Side-chain replacements in a minibinder against a bacterial HEPN domain-containing protein

The target was a bacterial HEPN domain-containing protein with the sequence: MPVMAFTPNLPAAARRHLEAAEELVTGTRQDVAGYLYGIAAECAVKAMMENIPLVRRDEAFYAHFPELRTILRDALQGRVARPLSALINDDRFLNNWHVRMRYADSRQILSDWVAAWSEQARRAVNAMGS

The starting minibinder had the sequence: SSDLFDELVAVIDKRDWYYDQIQRVRRESGGSDDEEAEAIIAALEEKLEDAFEEQDYLVRMIAEES

Co-folded model of the target and the binder:
């Protein structure tokens, strides 16, 4: 029998998306890698939200970046909820990333953006595990 | 072309939906000892794992395309 690790959860999803993004980022599809970095970071943020009853509402779980940042800032309202508050209060976190970026075909995804999202996704995934 | 990208996004949206349904069932059952809720969750968890496998496949296909 395999280990009872089949109950997928947001931390596992965050790690799988990060690994997928890192597999793709060295190739020709940095746009897909950038998208997956943002999804990984968002999963990690939502994983941290599950441990904070104040922000565990359906509205927040269905939200995506950039709207999710505003929802969380309002819900936390200066309370210390480390490490989540450190990420959300940094205006650079997932800057220029947008859940609908796959439909913004006229925008060029800049490699500087993907590099930033890579570091931010790693930061978020590491934060959820501490 | 972005056909594989669109498929990947759709799979990720489907995974989010299954995860949300599992959480809803857990909240509505009030915890453990609800045998019907546990069966529903188990079925949803199988769908969720299938979606993870589909995601892995699509990522590999995108990597091979490049």
């Amino acid at each position: 029998m395999p280990v009872m690790a089949f109950t997928p959860n947001l931390p596992a999803a965050a790690r799988r998306h990060l690994e997928a993004a890192e597999e793709l980022v060295t190739g020709t599809r940095q746009d897909v890698a950038g998208y997956l970095y943002g999804i990984a970071a968002e999963c990690a943020v939502k994983a941290m939200m599950e441990n904070i009853p104040l922000v565990r509402r359906d509205e927040a779980f269905y939200a995506h970046f950039p709207e999710l940042r505003t929802i969380l800032r309002d819900a936390l309202q200066g309370r210390v909820a480390r490490p989540l508050s450190a990420l959300i209060n940094d205006d650079r976190f997932l800057n220029n990333w947008h859940v609908r970026m796959r439909y913004a075909d006229s925008r060029q995804i800049l490699s500087d953006w993907v590099a930033a999202w890579s570091e931010q996704a790693r930061r978020a995934v590491n934060a959820m595990g501490s | 072309s972005s056909d594989l990208f669109d498929e990947l996004v759709a799979v990720i949206d489907k995974r989010d939906w299954y995860y949300d349904q599992i959480q809803r069932v857990r909240r509505e059952s009030g915890g453990s000892d609800d045998e019907e809720a546990e069966a529903i969750i188990a079925a949803l968890e199988e769908k969720l794992e299938d979606a993870f496998e589909e995601q892995d496949y699509l990522v590999r296909m995108i990597a091979e395309e490049s």

All structures and binding effects described here were computed, and none was measured.

The first mutant was p.Glu45Gln + p.Ala63Lys, in the binder's second helix, where Glu45 lay against target Thr7 and Ala63 grazed target Leu24. Its predicted affinity rose far above that of the starting design, making it the incumbent, the design to which further replacements were applied. Gln45 kept the Thr7 contact, while Lys63 rested on Leu24. The longer side chain may have covered that leucine better, although neither replacement was tested alone.

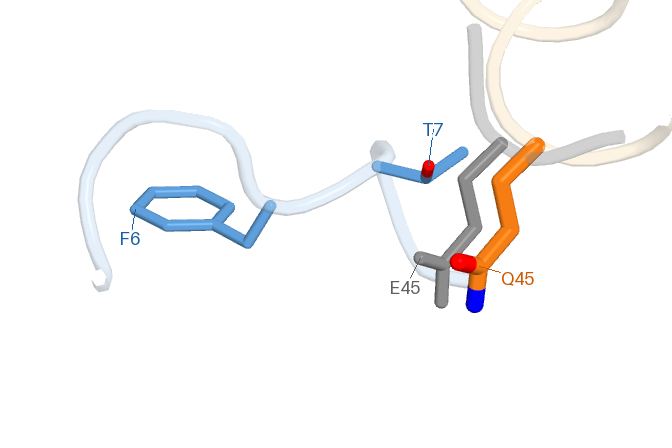
Replacement p.Glu45Gln, with the old side chain in gray, the new in orange, and target Phe6 and Thr7 in blue. Here and below, any dashes link polar atoms that lie close in one sampled model; the text goes by what most predictions agree on, which may be fewer bonds.

In p.Phe5Arg + p.Gln45Leu, the outgoing Phe5 of the first helix had touched target Asp31, Val32, Tyr35 and Arg102, and Gln45 had touched target Thr7. Predicted binding was severely impaired. The complex could not be modelled reliably, but exchanging an aromatic ring for a positive charge beside Arg102 was a plausible cause.

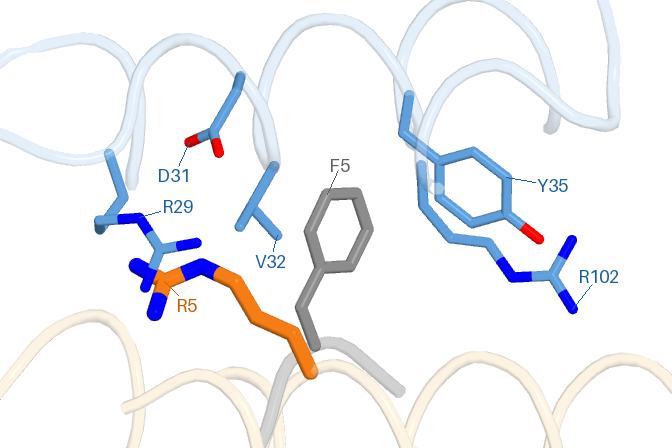
Replacement p.Phe5Arg, laid onto the incumbent's pose near target Val32, Tyr35 and Arg102.

Mutant p.Ile12His + p.Asp20Leu altered the first helix, where Ile12 met target His17, Tyr35 and Ile39, and Asp20 met target Tyr62. Modelling suggested poorer binding. His12 kept those neighbours and hydrogen-bonded to His17 and Tyr35, while Leu20 stayed against Tyr62. Burying a polar ring may have cost more than the new bonds repaid, or the aspartate may have mattered.

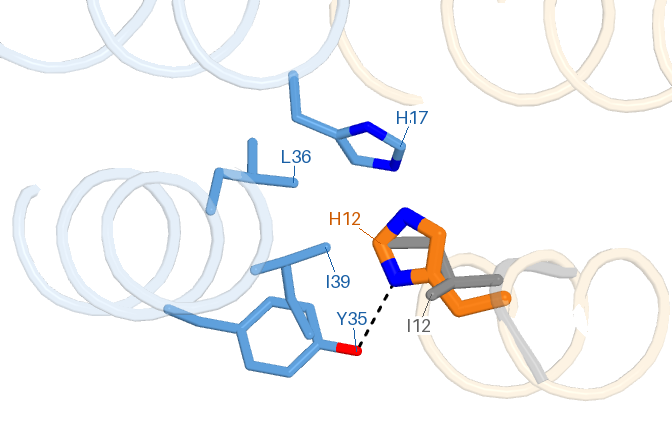
Replacement p.Ile12His among target His17, Tyr35, Leu36 and Ile39.

Mutant p.Phe5His + p.Asp20Ile replaced the phenylalanine beside target Tyr35 and the aspartate beside target Tyr62. Its predicted affinity sank below the incumbent's. Ile20 still touched Tyr62, but His5 retained only target Val32 and Arg102, losing Asp31 and Tyr35. The smaller, more polar ring probably filled this patch less well, though a hydrophobic residue at position 20 was again a possible cause.

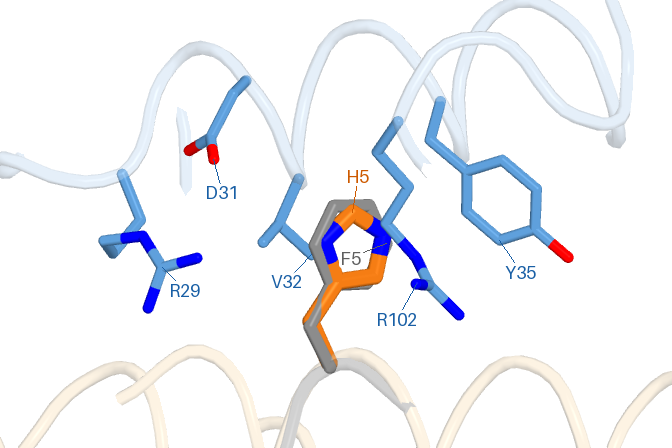
Replacement p.Phe5His beside target Asp31, Val32, Tyr35 and Arg102.

Mutant p.Arg15Ile + p.Tyr19Leu changed the middle of the first helix. Arg15 had hydrogen-bonded to target His17, and Tyr19 to target Glu50 while leaning on Leu10. Predicted binding was greatly improved, and this mutant became the incumbent. Both hydrogen bonds disappeared, but Ile15 lay against His17 and Leu19 nestled among target Asn9, Leu10 and Ala13. Binder Gln23 and Arg26 also reached target Glu50 and Asn9, respectively. Compact aliphatic side chains apparently fitted this surface better than the bulkier polar pair.

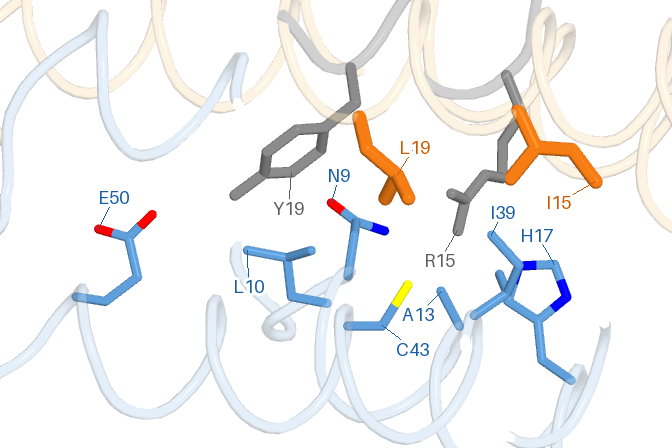
Replacements p.Arg15Ile + p.Tyr19Leu with target Asn9, Leu10, Ala13, His17 and Glu50.

In p.Glu38Gln + p.Ser66Ile, the second helix's Glu38 had no lasting partner, and the terminal Ser66 had touched target Thr28. The calculations suggested essentially unchanged binding, and the incumbent was kept. Neither new residue engaged the target steadily. A new salt bridge from binder Glu65 to target Arg29 may have offset the lost contact.

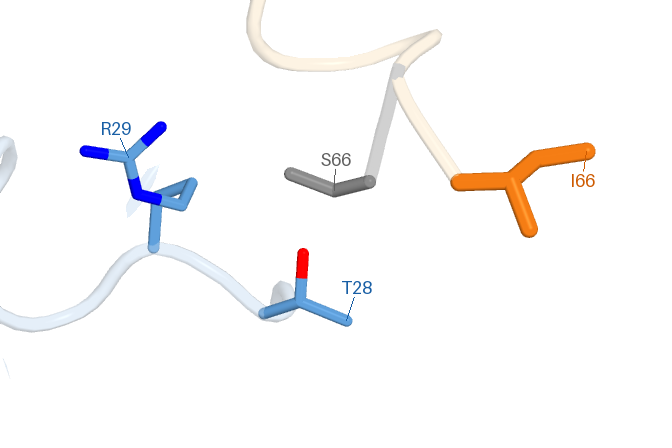
Replacement p.Ser66Ile near target Thr28 and Arg29.

Mutant p.Asp16Asn + p.Leu48Ala affected both helices, Asp16 having sat near the similarly charged target Glu42 and Leu48 against target Asn9. Its predicted affinity fell below the incumbent's. Asn16 only brushed target His17 and Cys43, and Ala48 met target Pro8. Any relief of repulsion was perhaps outweighed by looser packing, since binder Ile15 and Leu19 lost contact with target His17 and Ala13, respectively.

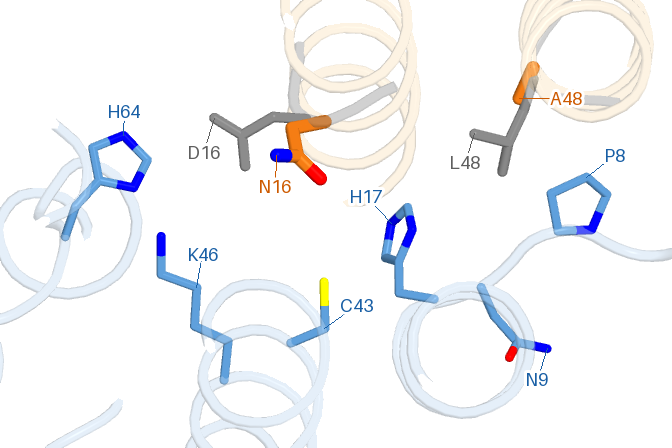
Replacements p.Asp16Asn + p.Leu48Ala with target Pro8, Asn9, His17 and Cys43.

Mutant p.Phe52Tyr + p.Gln55Glu altered the second helix, where Phe52 covered target Ala13 and Arg16 and Gln55 hydrogen-bonded to target His17. Predicted binding was preserved, and the incumbent stood. Both new residues reproduced those contacts, probably because each closely resembled its predecessor in shape.

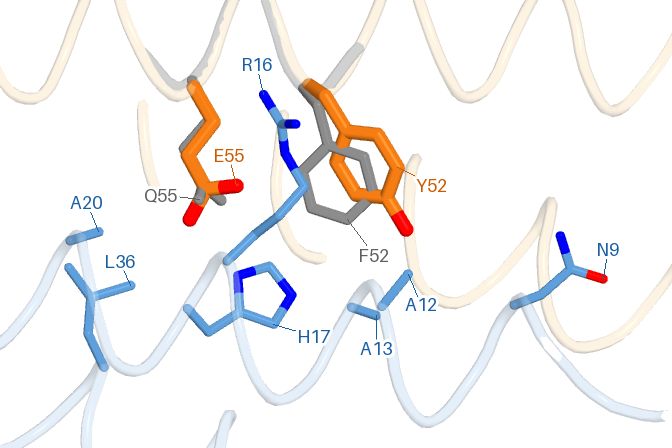
Replacements p.Phe52Tyr + p.Gln55Glu facing target Ala13, Arg16 and His17.

In p.Glu49Met + p.Gln55Pro, the original residues had formed a salt bridge with target Arg16 and a hydrogen bond with target His17, respectively. Modelling pointed to much poorer binding and gave no dependable arrangement of the complex. Proline may have disrupted the second helix, with the loss of the acidic partner for Arg16 possibly adding to the cost.

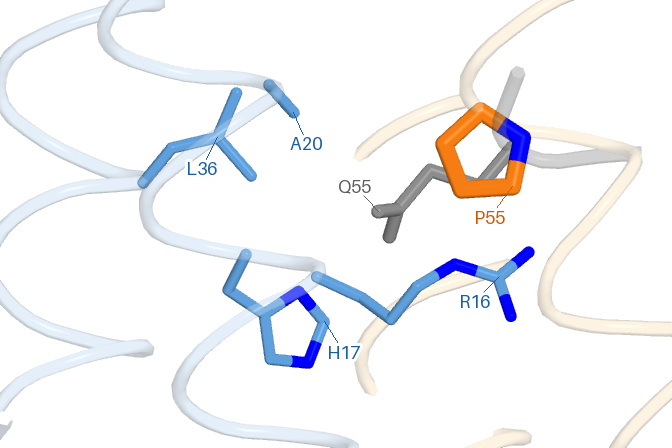
Replacement p.Gln55Pro, laid onto the incumbent's pose near target Arg16, His17 and Ala20.

Mutant p.Arg26Lys + p.Leu48Lys replaced two neighbours of target Asn9, of which Arg26 had also hydrogen-bonded to the target backbone at Thr7. Its predicted affinity stayed about level with the incumbent's, and it was set aside. Lys26 rested on target Phe6, and Lys48 hydrogen-bonded to Asn9, suggesting that position 48 could accommodate a long polar side chain.

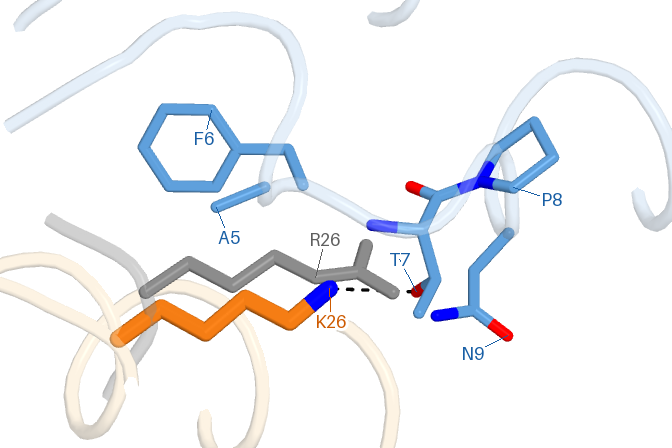
Replacement p.Arg26Lys beside target Phe6, Thr7 and Asn9.

In p.Asp13Ala + p.Ile15Leu, Asp13 had formed a salt bridge with target Arg102, and Ile15 had lain against target His17. Computed binding was maintained, leaving the incumbent in place. Ala13 had no stable partner and Leu15 only grazed His17, but binder Asp6 paired with Arg102, which may have compensated.

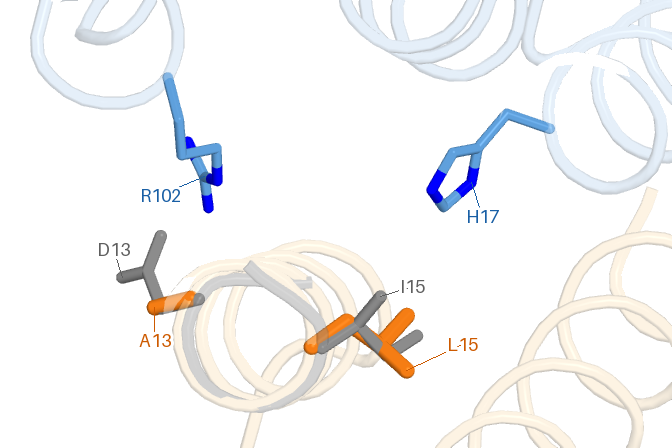
Replacements p.Asp13Ala + p.Ile15Leu with target His17 and Arg102.

Mutant p.Arg24Val + p.Glu38Lys replaced a first-helix arginine bonded to target Asp58 and Tyr62, along with the unengaged Glu38. The prediction indicated little change in binding, and neither replacement was kept. Val24 scarcely reached Tyr62 and Lys38 found no partner, so the arginine's bonds appeared dispensable.

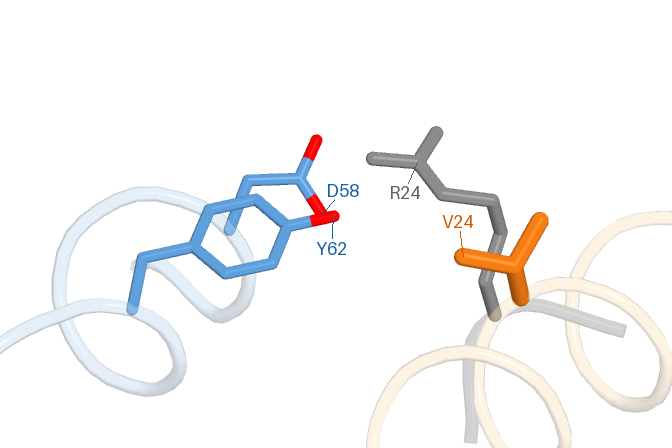
Replacement p.Arg24Val near target Asp58 and Tyr62.

In p.Phe5Tyr + p.Gln23Glu, Phe5 had touched target Val32, Tyr35 and Arg102, and Gln23 had hydrogen-bonded to target Glu50. Predicted affinity remained close to that of the incumbent, which was retained. Tyr5 kept Val32 and Arg102, while Glu23 brought a negative charge near Glu50. Histidine at position 5 had kept the same partners in a poorer mutant, so contacts alone did not explain this tolerance; ring size may have mattered.

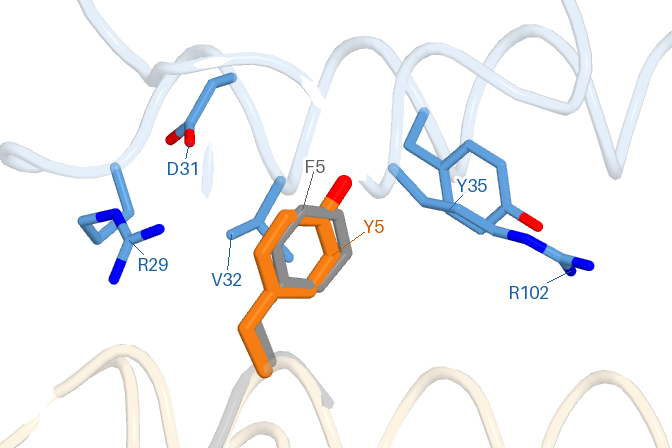
Replacement p.Phe5Tyr beside target Val32, Tyr35 and Arg102.

Mutant p.Asp16Glu + p.Arg27His changed the aspartate near target Glu42 and a first-helix arginine paired with target Asp58. Predicted binding was preserved, and the incumbent remained. The longer Glu16 formed a salt bridge with target Lys46, touched Tyr62 and hydrogen-bonded to His64, whereas His27 lost steady contact. Gain and loss may have cancelled.

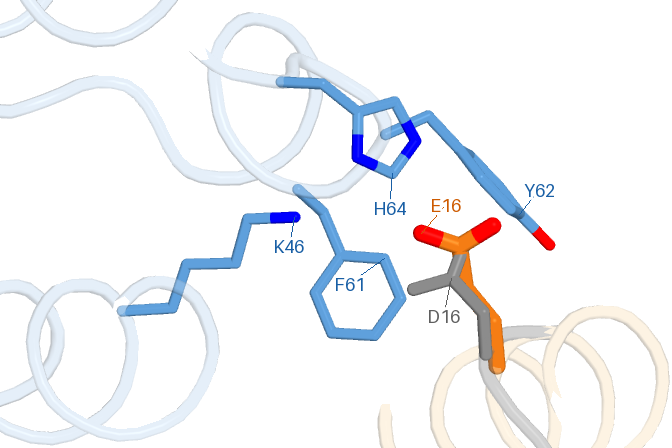
Replacement p.Asp16Glu with target Lys46, Phe61, Tyr62 and His64.

In p.Ser2Asp + p.Ile12Val, Ser2 had lacked a stable partner at the start of the first helix, and Ile12 had sat among target Tyr35, Leu36 and Ile39. Modelling suggested better binding, and the mutant became the incumbent. Asp2 formed a salt bridge with target Arg29, which also hydrogen-bonded to the backbone of binder Ser1. Val12 kept Tyr35 and Ile39, while binder Leu8 took up Leu36. The new charge pair was a plausible source of the gain, but its effect was not separated from the valine's.

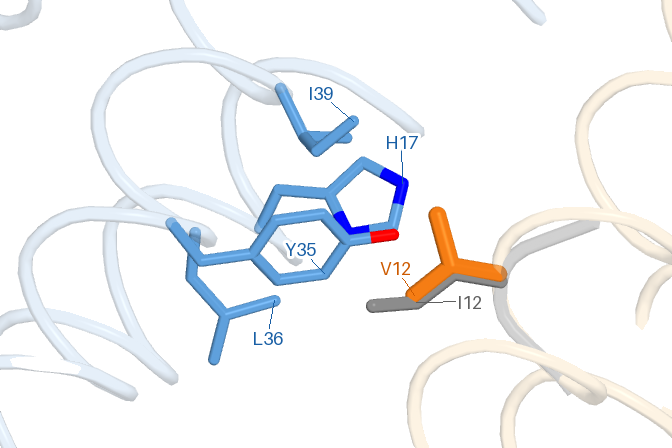
Replacement p.Ile12Val among target His17, Tyr35, Leu36 and Ile39.

In p.Arg26Leu + p.Gln45Glu, Arg26 had hydrogen-bonded to the target backbone at Phe6, and Gln45 to target Asn9. Predicted affinity stayed about level, and the incumbent was kept. Leu26 made no lasting contact, while Glu45 preserved the bond to Asn9. The backbone bond thus seemed expendable, and the tolerated return to glutamate hinted that Lys63 had mattered more in the first mutant.

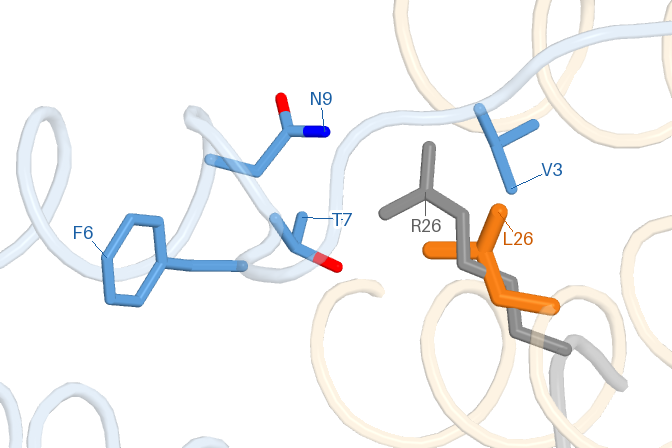
Replacement p.Arg26Leu near target Phe6, Thr7 and Asn9.

The best design carried p.Ser2Asp + p.Ile12Val + p.Arg15Ile + p.Tyr19Leu + p.Glu45Gln + p.Ala63Lys. It had a confidently modelled interface and was predicted to bind far better than the starting design. Its sequence was: SDDLFDELVAVVDKIDWYLDQIQRVRRESGGSDDEEAEAIIAALQEKLEDAFEEQDYLVRMIKEES

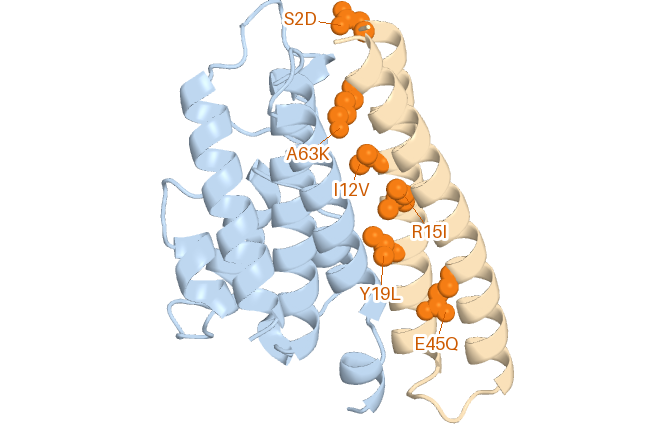
The final complex, with the target in pale blue, the binder in pale orange, and side chains differing from the start as orange spheres.

Overall, the predictions favored a hydrophobic face on the binder's first helix: phenylalanine or tyrosine at position 5 against target Val32 and Arg102, Leu8, Val9 and Val12 along target Tyr35, Leu36 and Ile39, and aliphatic residues at 15 and 19 against target His17, Leu10 and Ala13. Aspartates at 2, 6 and 13 complemented nearby target arginines. On the second helix, the favored design offered an aromatic ring at 52, acids at 49 and 56 for target Arg16, a hydrogen-bonding residue at 55 for target His17, and Val59, Ile62 and Lys63 near target Leu24. Positions 24, 26, 27 and 38 tolerated change. The predictions disfavored mutants with arginine or histidine at 5, histidine at 12, hydrophobic residues at 20, Asn16 together with Ala48, or proline at 55, although each of these was tested only alongside a second replacement.